Changing a nanobody against an SDR family oxidoreductase

The target is an SDR family NAD(P)-dependent oxidoreductase, possibly a single domain of it: MTFPVLEGKVAIVTGAPMGMGESTAKLFAEAKAKVVIADFNEEKGCQVAEEIKAAGGEATFVKVDISNSEQVQEMVTFTVETYGKRVATQNMSTVT

The starting nanobody, numbered sequentially rather than by an antibody scheme: QVQLQESGGGSVQAGGSLTLSCAASGYIDDDAVTGWFRQAPGKENEGVAAITRSDGRTTYADSVKGRFTISRDNAKDTVYLRMNSLKPEDTAIYYCASLEFYYDRGIALLYWGQGTQVTVSS

Predicted structure:
Amino acid sequence: MTFPVLEGKVAIVTGAPMGMGESTAKLFAEAKAKVVIADFNEEKGCQVAEEIKAAGGEATFVKVDISNSEQVQEMVTFTVETYGKRVATQNMSTVT
Amino acid sequence: QVQLQESGGGSVQAGGSLTLSCAASGYIDDDAVTGWFRQAPGKENEGVAAITRSDGRTTYADSVKGRFTISRDNAKDTVYLRMNSLKPEDTAIYYCASLEFYYDRGIALLYWGQGTQVTVSS
């Protein structure tokens, strides 16, 4: 199944460390999305991000409690502010 | 923020039919794309079918075309997957997922349900 073209977009994928999110994050990275892996499990989330980068994709990890809607909204707002300002050199690995 | 709840899974013999439901609650974007993924033991997940909320356009994996039908009922905020002519290789956990768009559509956020098991025996 081919997803719509995500090139140039930031795709925030939750649940990546659980296999479903991992496979989906890799699919989105193959579609040329910048993938943000959002999960509470830092060790596994970082591992998935590194695997995507090793395969030539763009990915970063953000630790978030995905059951906490305020934390999810803060992560989305931060991501939009970072990309919406068109700061080409800003590193997505910065976490607030 | 959206929450998704799947139902309708179960066991059926090859050639049989099942219908899965995915009920959404919370804020649902008018342009959301809702669909089904499945994970069989020892295999990578695969997208099965998807439907747009706004105009009802559908997409199917080649492996299910002609057998599965995705539909929506926006009044109930529910998406259905009717599965006909089921085969043992359709055995998997089926997850509902919704792709929600934010902030000028520059960001896509994928939400997942908990999954429902479908088992097809010969």

Nothing here is measured; every structure and outcome is a computed prediction.

Problem. What happens when the binder's CDR3 loop takes the swaps G106D+I107V?

Solution. The design ranks higher than the start and becomes the template, the running best on which the next design is built and judged. Position 106 keeps its backbone hydrogen bond to target V10, and the smaller V107 covers the same nonpolar patch of target I12, T79 and V80. Binder F37 gains contact with target T24, but little else explains the improvement.

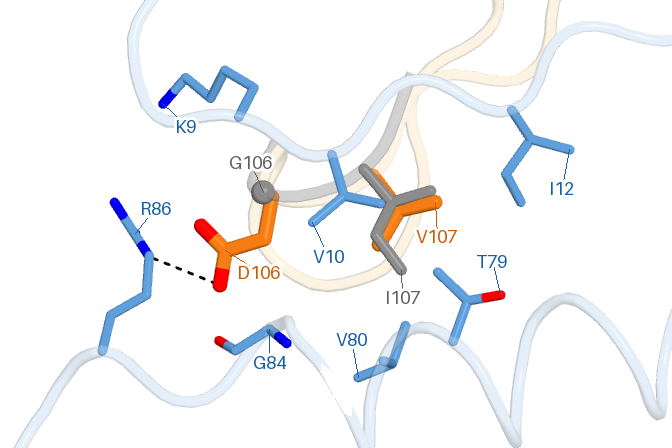
G106D+I107V near target V10, I12, T79 and V80, with old side chains gray, new ones orange and target residues blue. The close-ups each come from a single predicted structure, whose polar contacts are dashed; the text follows the consensus of the predictions, so the two can differ.

Problem. How does Y102L+A108G, also in CDR3, compare?

Solution. The pair is predicted to be advantageous and joins the template. L102 only grazes target V76 and V80, whereas tyrosine rested on V76. G108 retains the backbone bonds to target V10 and I12. Binder V33, A50 and T52 now reach target F3 or P4, while Q39 and N45 lose contacts with target M20 and S23. Removing the methyl at 108 may let the binder settle differently.

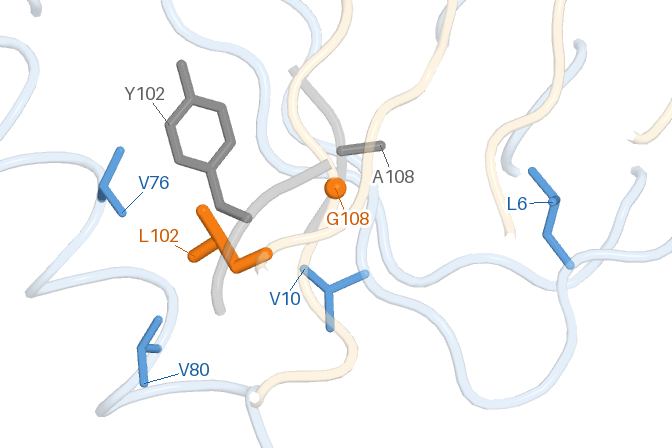
Y102L+A108G beside target L6, V10, V76 and V80.

Problem. What follows from L99Q+F101Y+R105Y+V107G in CDR3?

Solution. This design ranks far lower, and no reliable complex emerges. In the template, L99 lies against target L6, A11 and F28, F101 against K9, R105 against V80, and V107 against V10, I12 and V80. A polar amide at 99 and no side chain at 107 plausibly undermine two hydrophobic anchors, though any of the swaps could contribute.

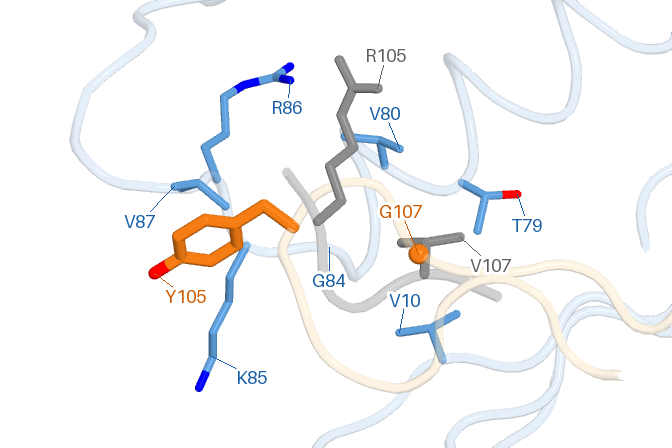
R105Y+V107G laid onto the template's pose, near target V10, V80 and R86.

Problem. Suppose CDR2 and CDR3 change together, with T59F+D104E+D106Q+V107I?

Solution. The set is predicted to be harmful. F59 lacks the hydroxyl that bonded to the backbone of target T2, and it loses P4 as well. Q106 keeps the bond to target V10 but lets go of K85. E104 gives up a faint contact with the target's K85 to V87 loop. I107 adds target T79, which apparently cannot offset the lost polar contacts.

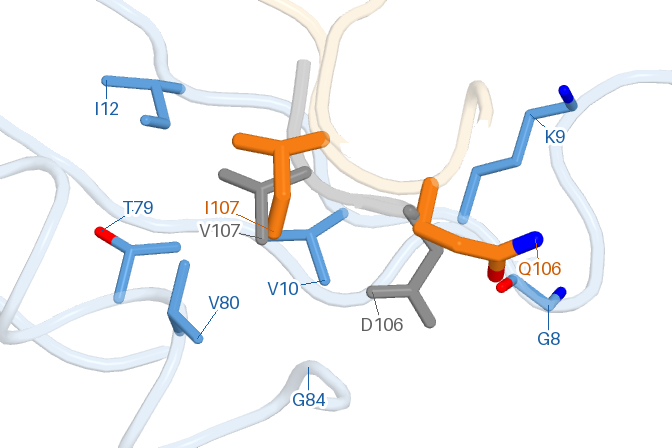
D106Q+V107I among target K9, V10, I12, T79 and V80.

Problem. What is the effect of D31A+V33Y+A50D+T59V, across CDR1 and CDR2?

Solution. The ranking falls much lower. Position 31 makes no lasting contact either way, but the others hold the target's N-terminus. Y33 loses F3, D50 loses P4, and V59 merely rests on T2 without threonine's hydrogen bond. Extra bulk and charge probably suit the nonpolar F3 and P4 poorly. A new salt bridge from binder D106 to target K9 does not compensate.

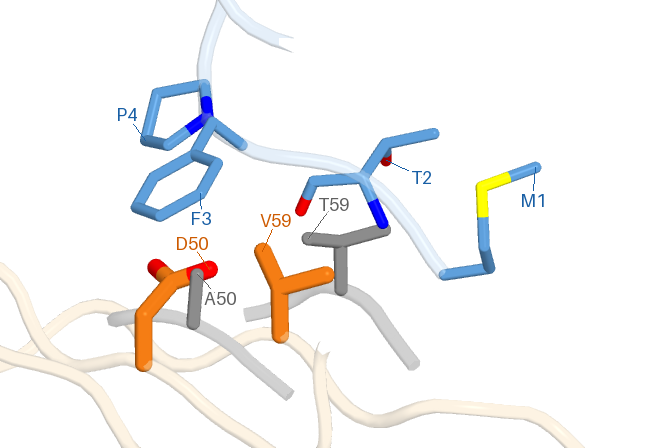
A50D+T59V beside target M1, T2, F3 and P4.

Problem. How does the template respond to L99Q+G108L in CDR3?

Solution. The swaps are predicted to be severely damaging, leaving the binder without a dependable placement. L99Q again puts a polar group against target L6, A11 and F28, while leucine adds bulk where the binder's backbone pairs with target V10 and I12. Both designs with Q99 lose their pose, which casts suspicion on it without isolating it.

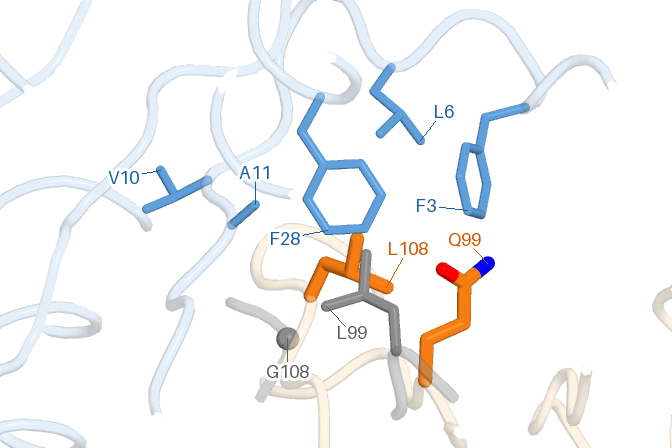
L99Q+G108L near target L6, V10, A11 and F28.

Problem. What about R105V+L109I, which puts two beta-branched residues into CDR3?

Solution. This design ranks higher and is the new template. V105 still touches target V80, I109 still touches target I12, and binder L110 gains target T24. Beta-branched residues favor an extended backbone, which may help pairing with the target's strand. Dropping arginine could also ease repulsion from target K85 and R86.

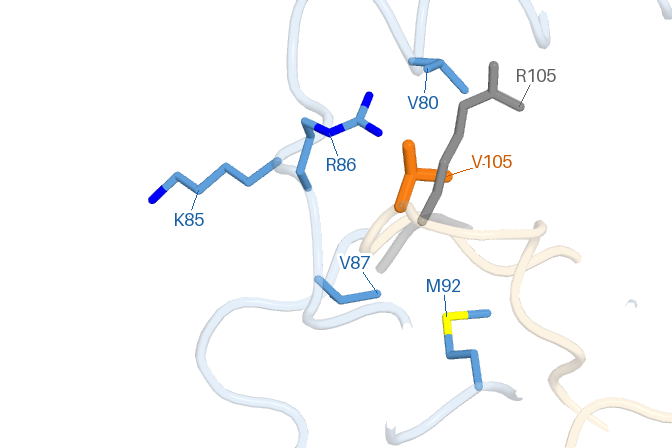
R105V next to target V80, K85, R86 and V87.

Problem. Where does Y103Q+D104F+I109W+L110D in CDR3 leave the design?

Solution. It ranks far lower, with no trustworthy pose. Y103 has no stable contact to lose, but the template's D104 forms a salt bridge with target R86 and a backbone bond with V87. I109 sits on target I12, and L110 on target V13, T24 and F28. Burying aspartate at 110 is likely costly, and the new aromatic rings may fit badly too.

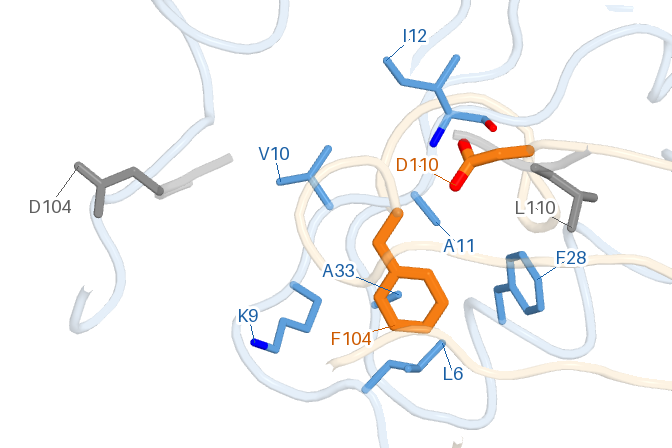
D104F+L110D laid onto the template's pose, with target V10, A11, I12 and F28.

Problem. What comes of the CDR3 swaps Y103A+V105I+G108R+I109L?

Solution. They are predicted to be very harmful. R108 keeps the backbone bond to target I12 but loses the one to V10, and I105 only brushes target V76 and V80. Position 103 stays off the target, and L109 stays on I12. Binder D104 and D106 also lose backbone bonds to target V87 and K85, suggesting that the loop is pushed out of place.

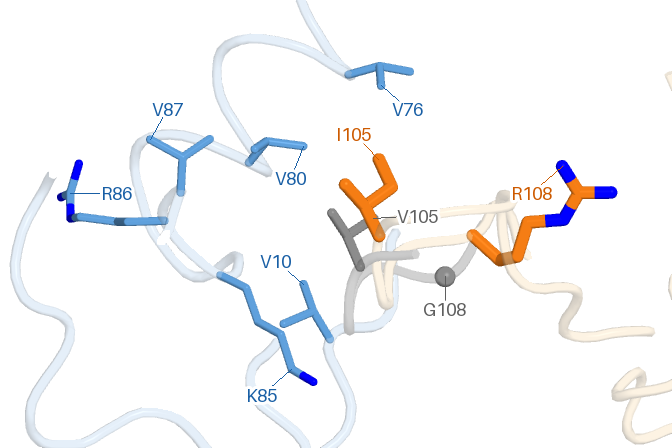
V105I+G108R near target V10, V76, V80 and K85.

Problem. How does F101K+D104N, a shift toward positive charge in CDR3, fare?

Solution. It ranks lower. F101 leans on target K9, whereas K101 finds no stable partner, perhaps because like charges repel. N104 loses both the salt bridge to target R86 and the backbone bond to V87, which it now hardly reaches. Binder V33 also slips off target F3 and P4.

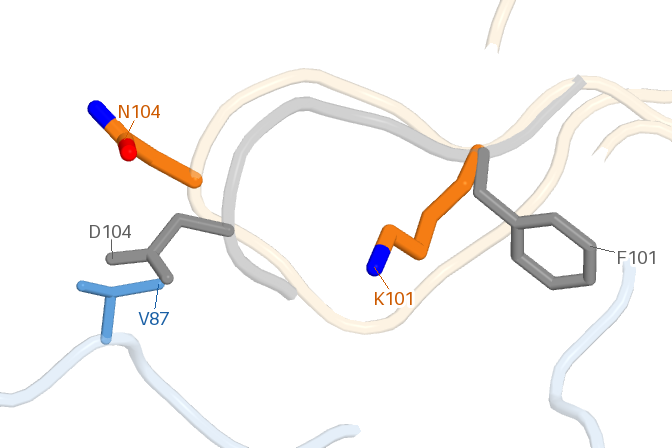
F101K+D104N with target V87, the old binder laid onto the new pose.

Problem. What do two tryptophans, L102W+G108W, do in CDR3?

Solution. The prediction is that they are damaging. W102 rests on target V76, and W108 spreads over target V5, L6, K9 and A11 while keeping both backbone bonds. Yet the pose shifts, and binder V33, F37 and A50 lose target P4, L27 and F3, respectively. The added bulk seems to gain local contact at the expense of the wider fit.

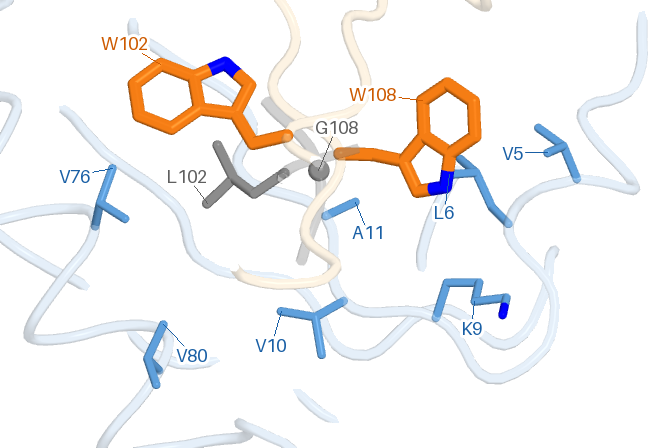
L102W+G108W against target V5, L6, K9, A11 and V76.

Problem. What if L102Y+D106G restores two starting residues in CDR3?

Solution. The design ranks much lower. Y102 makes no lasting contact, where leucine lightly touched target V76 and V80. G106 keeps only the backbone bond to target V10, losing aspartate's contacts with K9 and G84 and its hydrogen bonds to the K85 backbone. Binder D104 loses its bond to target V87 too, so D106 probably helps hold this turn against the target's loop.

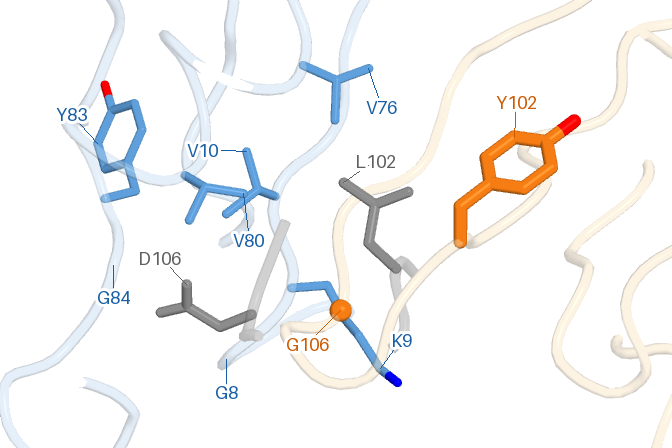
L102Y+D106G near target K9, V10, V76, V80 and G84.

Problem. How does L99I+F101Y+D104L+I109L in CDR3 compare?

Solution. A strongly harmful effect is predicted. I99 keeps target L6 and F28 but misses A11, and L104 abandons target R86, V87 and T89. Y101 and L109 retain their partners, target K9 and I12. Binder V33 and F37 also lose contacts. Leucine may be too nonpolar for 104, and side-chain shape may matter at 99.

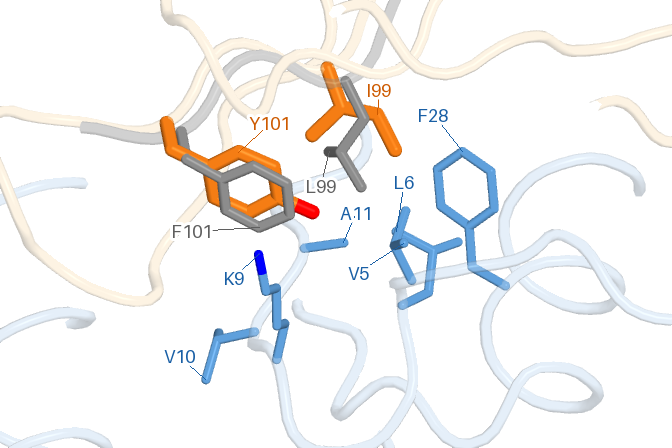
L99I+F101Y beside target L6, K9, A11 and F28.

Problem. What results from T59N+D106Y, in CDR2 and CDR3?

Solution. The pair ranks lower. N59 still touches target T2, F3 and P4 but loses M1 and the hydrogen bond to T2. Y106 retains only the backbone bond to target V10, and binder D104 again parts from the backbone of target V87. Both sites appear to depend on the precise reach of a short polar side chain.

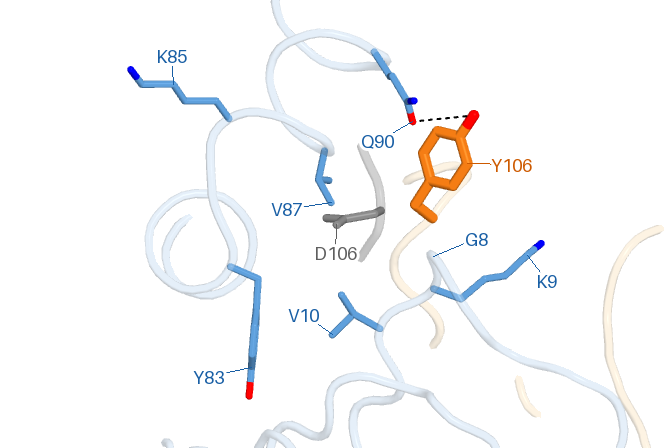
D106Y near target K9, V10, K85 and V87.

Problem. What is the outcome of V33P+V105L, in CDR1 and CDR3?

Solution. These swaps are predicted to be harmful. P33 keeps target F3 but loses P4, and proline may also constrain the binder's backbone. L105 touches target V80 just as valine does, so the contacts reveal no cost there, although leucine is less inclined to an extended shape.

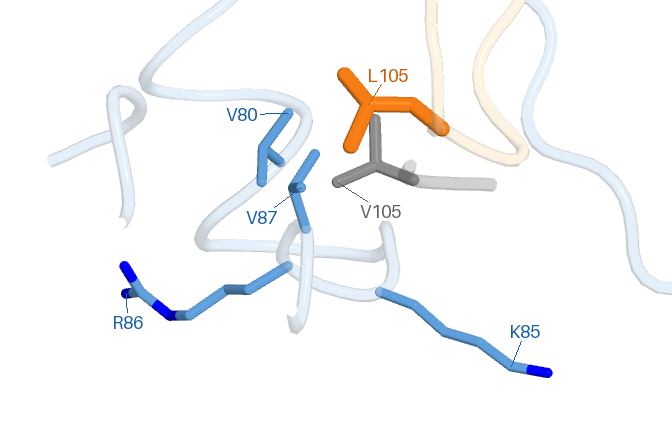
V105L beside target V80, K85, R86 and V87.

Problem. What does D29S+V33I+Y103E+D104G, in CDR1 and CDR3, bring?

Solution. The set is predicted to be helpful and enters the template. Positions 29 and 103 lack stable target contacts before and after, and I33 covers target F3 and P4 as valine did. G104 gives up the salt bridge to target R86 and contact with T89 but keeps the backbone bond to V87. The salt bridge thus looks dispensable. Glycine may ease the turn, but the contacts do not explain the gain.

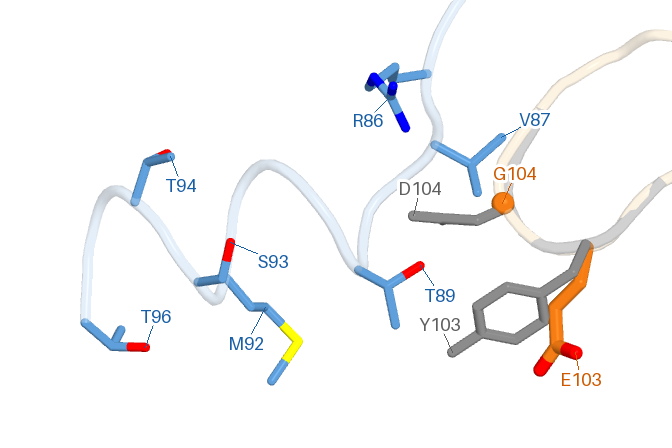
Y103E+D104G near target R86, V87 and T89.

Problem. How does CDR3 respond to the larger side chains of V107I+L110Y?

Solution. The design ranks far lower. I107 adds target T79 and G84 to its contacts, and Y110 keeps leucine's partners while adding a hydrogen bond to target T24. However, binder F37 loses T24, and binder A50 loses target F3 and P4. The extra volume may wedge the rest of the nanobody away.

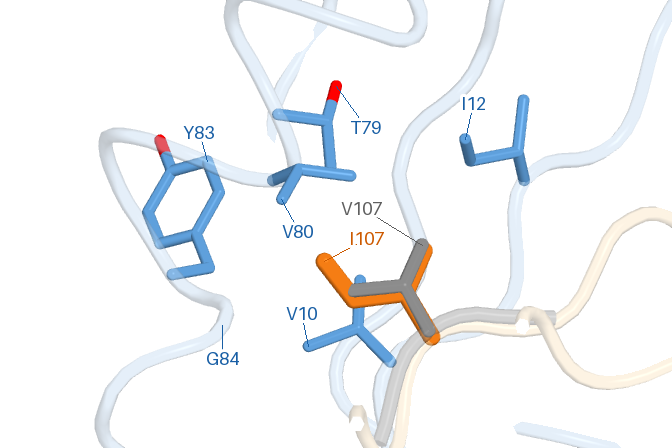
V107I among target V10, I12, T79, V80 and G84.

The best design is the template completed by D29S+V33I+Y103E+D104G. It ranks far higher than the start, and its interface is predicted with confidence: QVQLQESGGGSVQAGGSLTLSCAASGYISDDAITGWFRQAPGKENEGVAAITRSDGRTTYADSVKGRFTISRDNAKDTVYLRMNSLKPEDTAIYYCASLEFLEGVDVGILYWGQGTQVTVSS

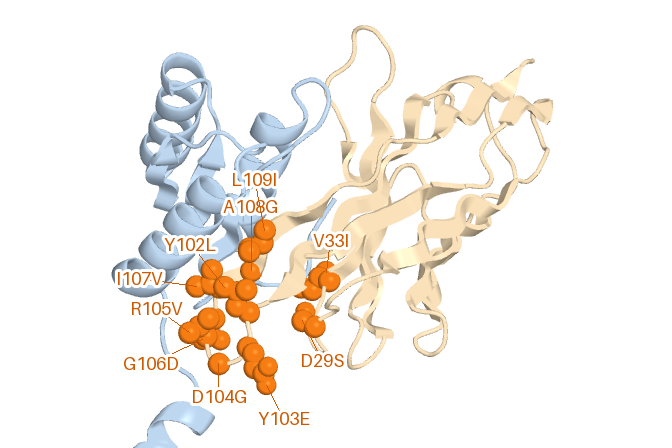
The final complex, with the target pale blue, the binder pale orange and side chains that differ from the start as orange spheres.

The predictions favor a binder whose CDR3 runs along the target's strand, with backbone bonds from D106, G108 and L110 to target V10 and I12. Compact hydrophobic side chains support this pairing: V107 and I109 on target I12, V105 on V80, and L99 and L110 on F28. Glycine is favored at 108, aspartate at 106 beside target K9 and K85, and phenylalanine at 101 against K9. At 104, keeping the backbone bond to target V87 seems to matter more than charge.

Outside CDR3, the predictions favor modest nonpolar residues at binder positions 33 and 50 over target F3 and P4, and threonine at 59 to bond with the backbone of target T2. Framework residues F37, N45, Y95 and W112 cover the helix around target M20, though none is swapped here.

The changes to avoid appear to be polar or charged groups at binder positions 99 and 110, added bulk at 107, 108 and 110, and replacement of T59 or D106. Every design combines swaps, so these single-position preferences remain inferences.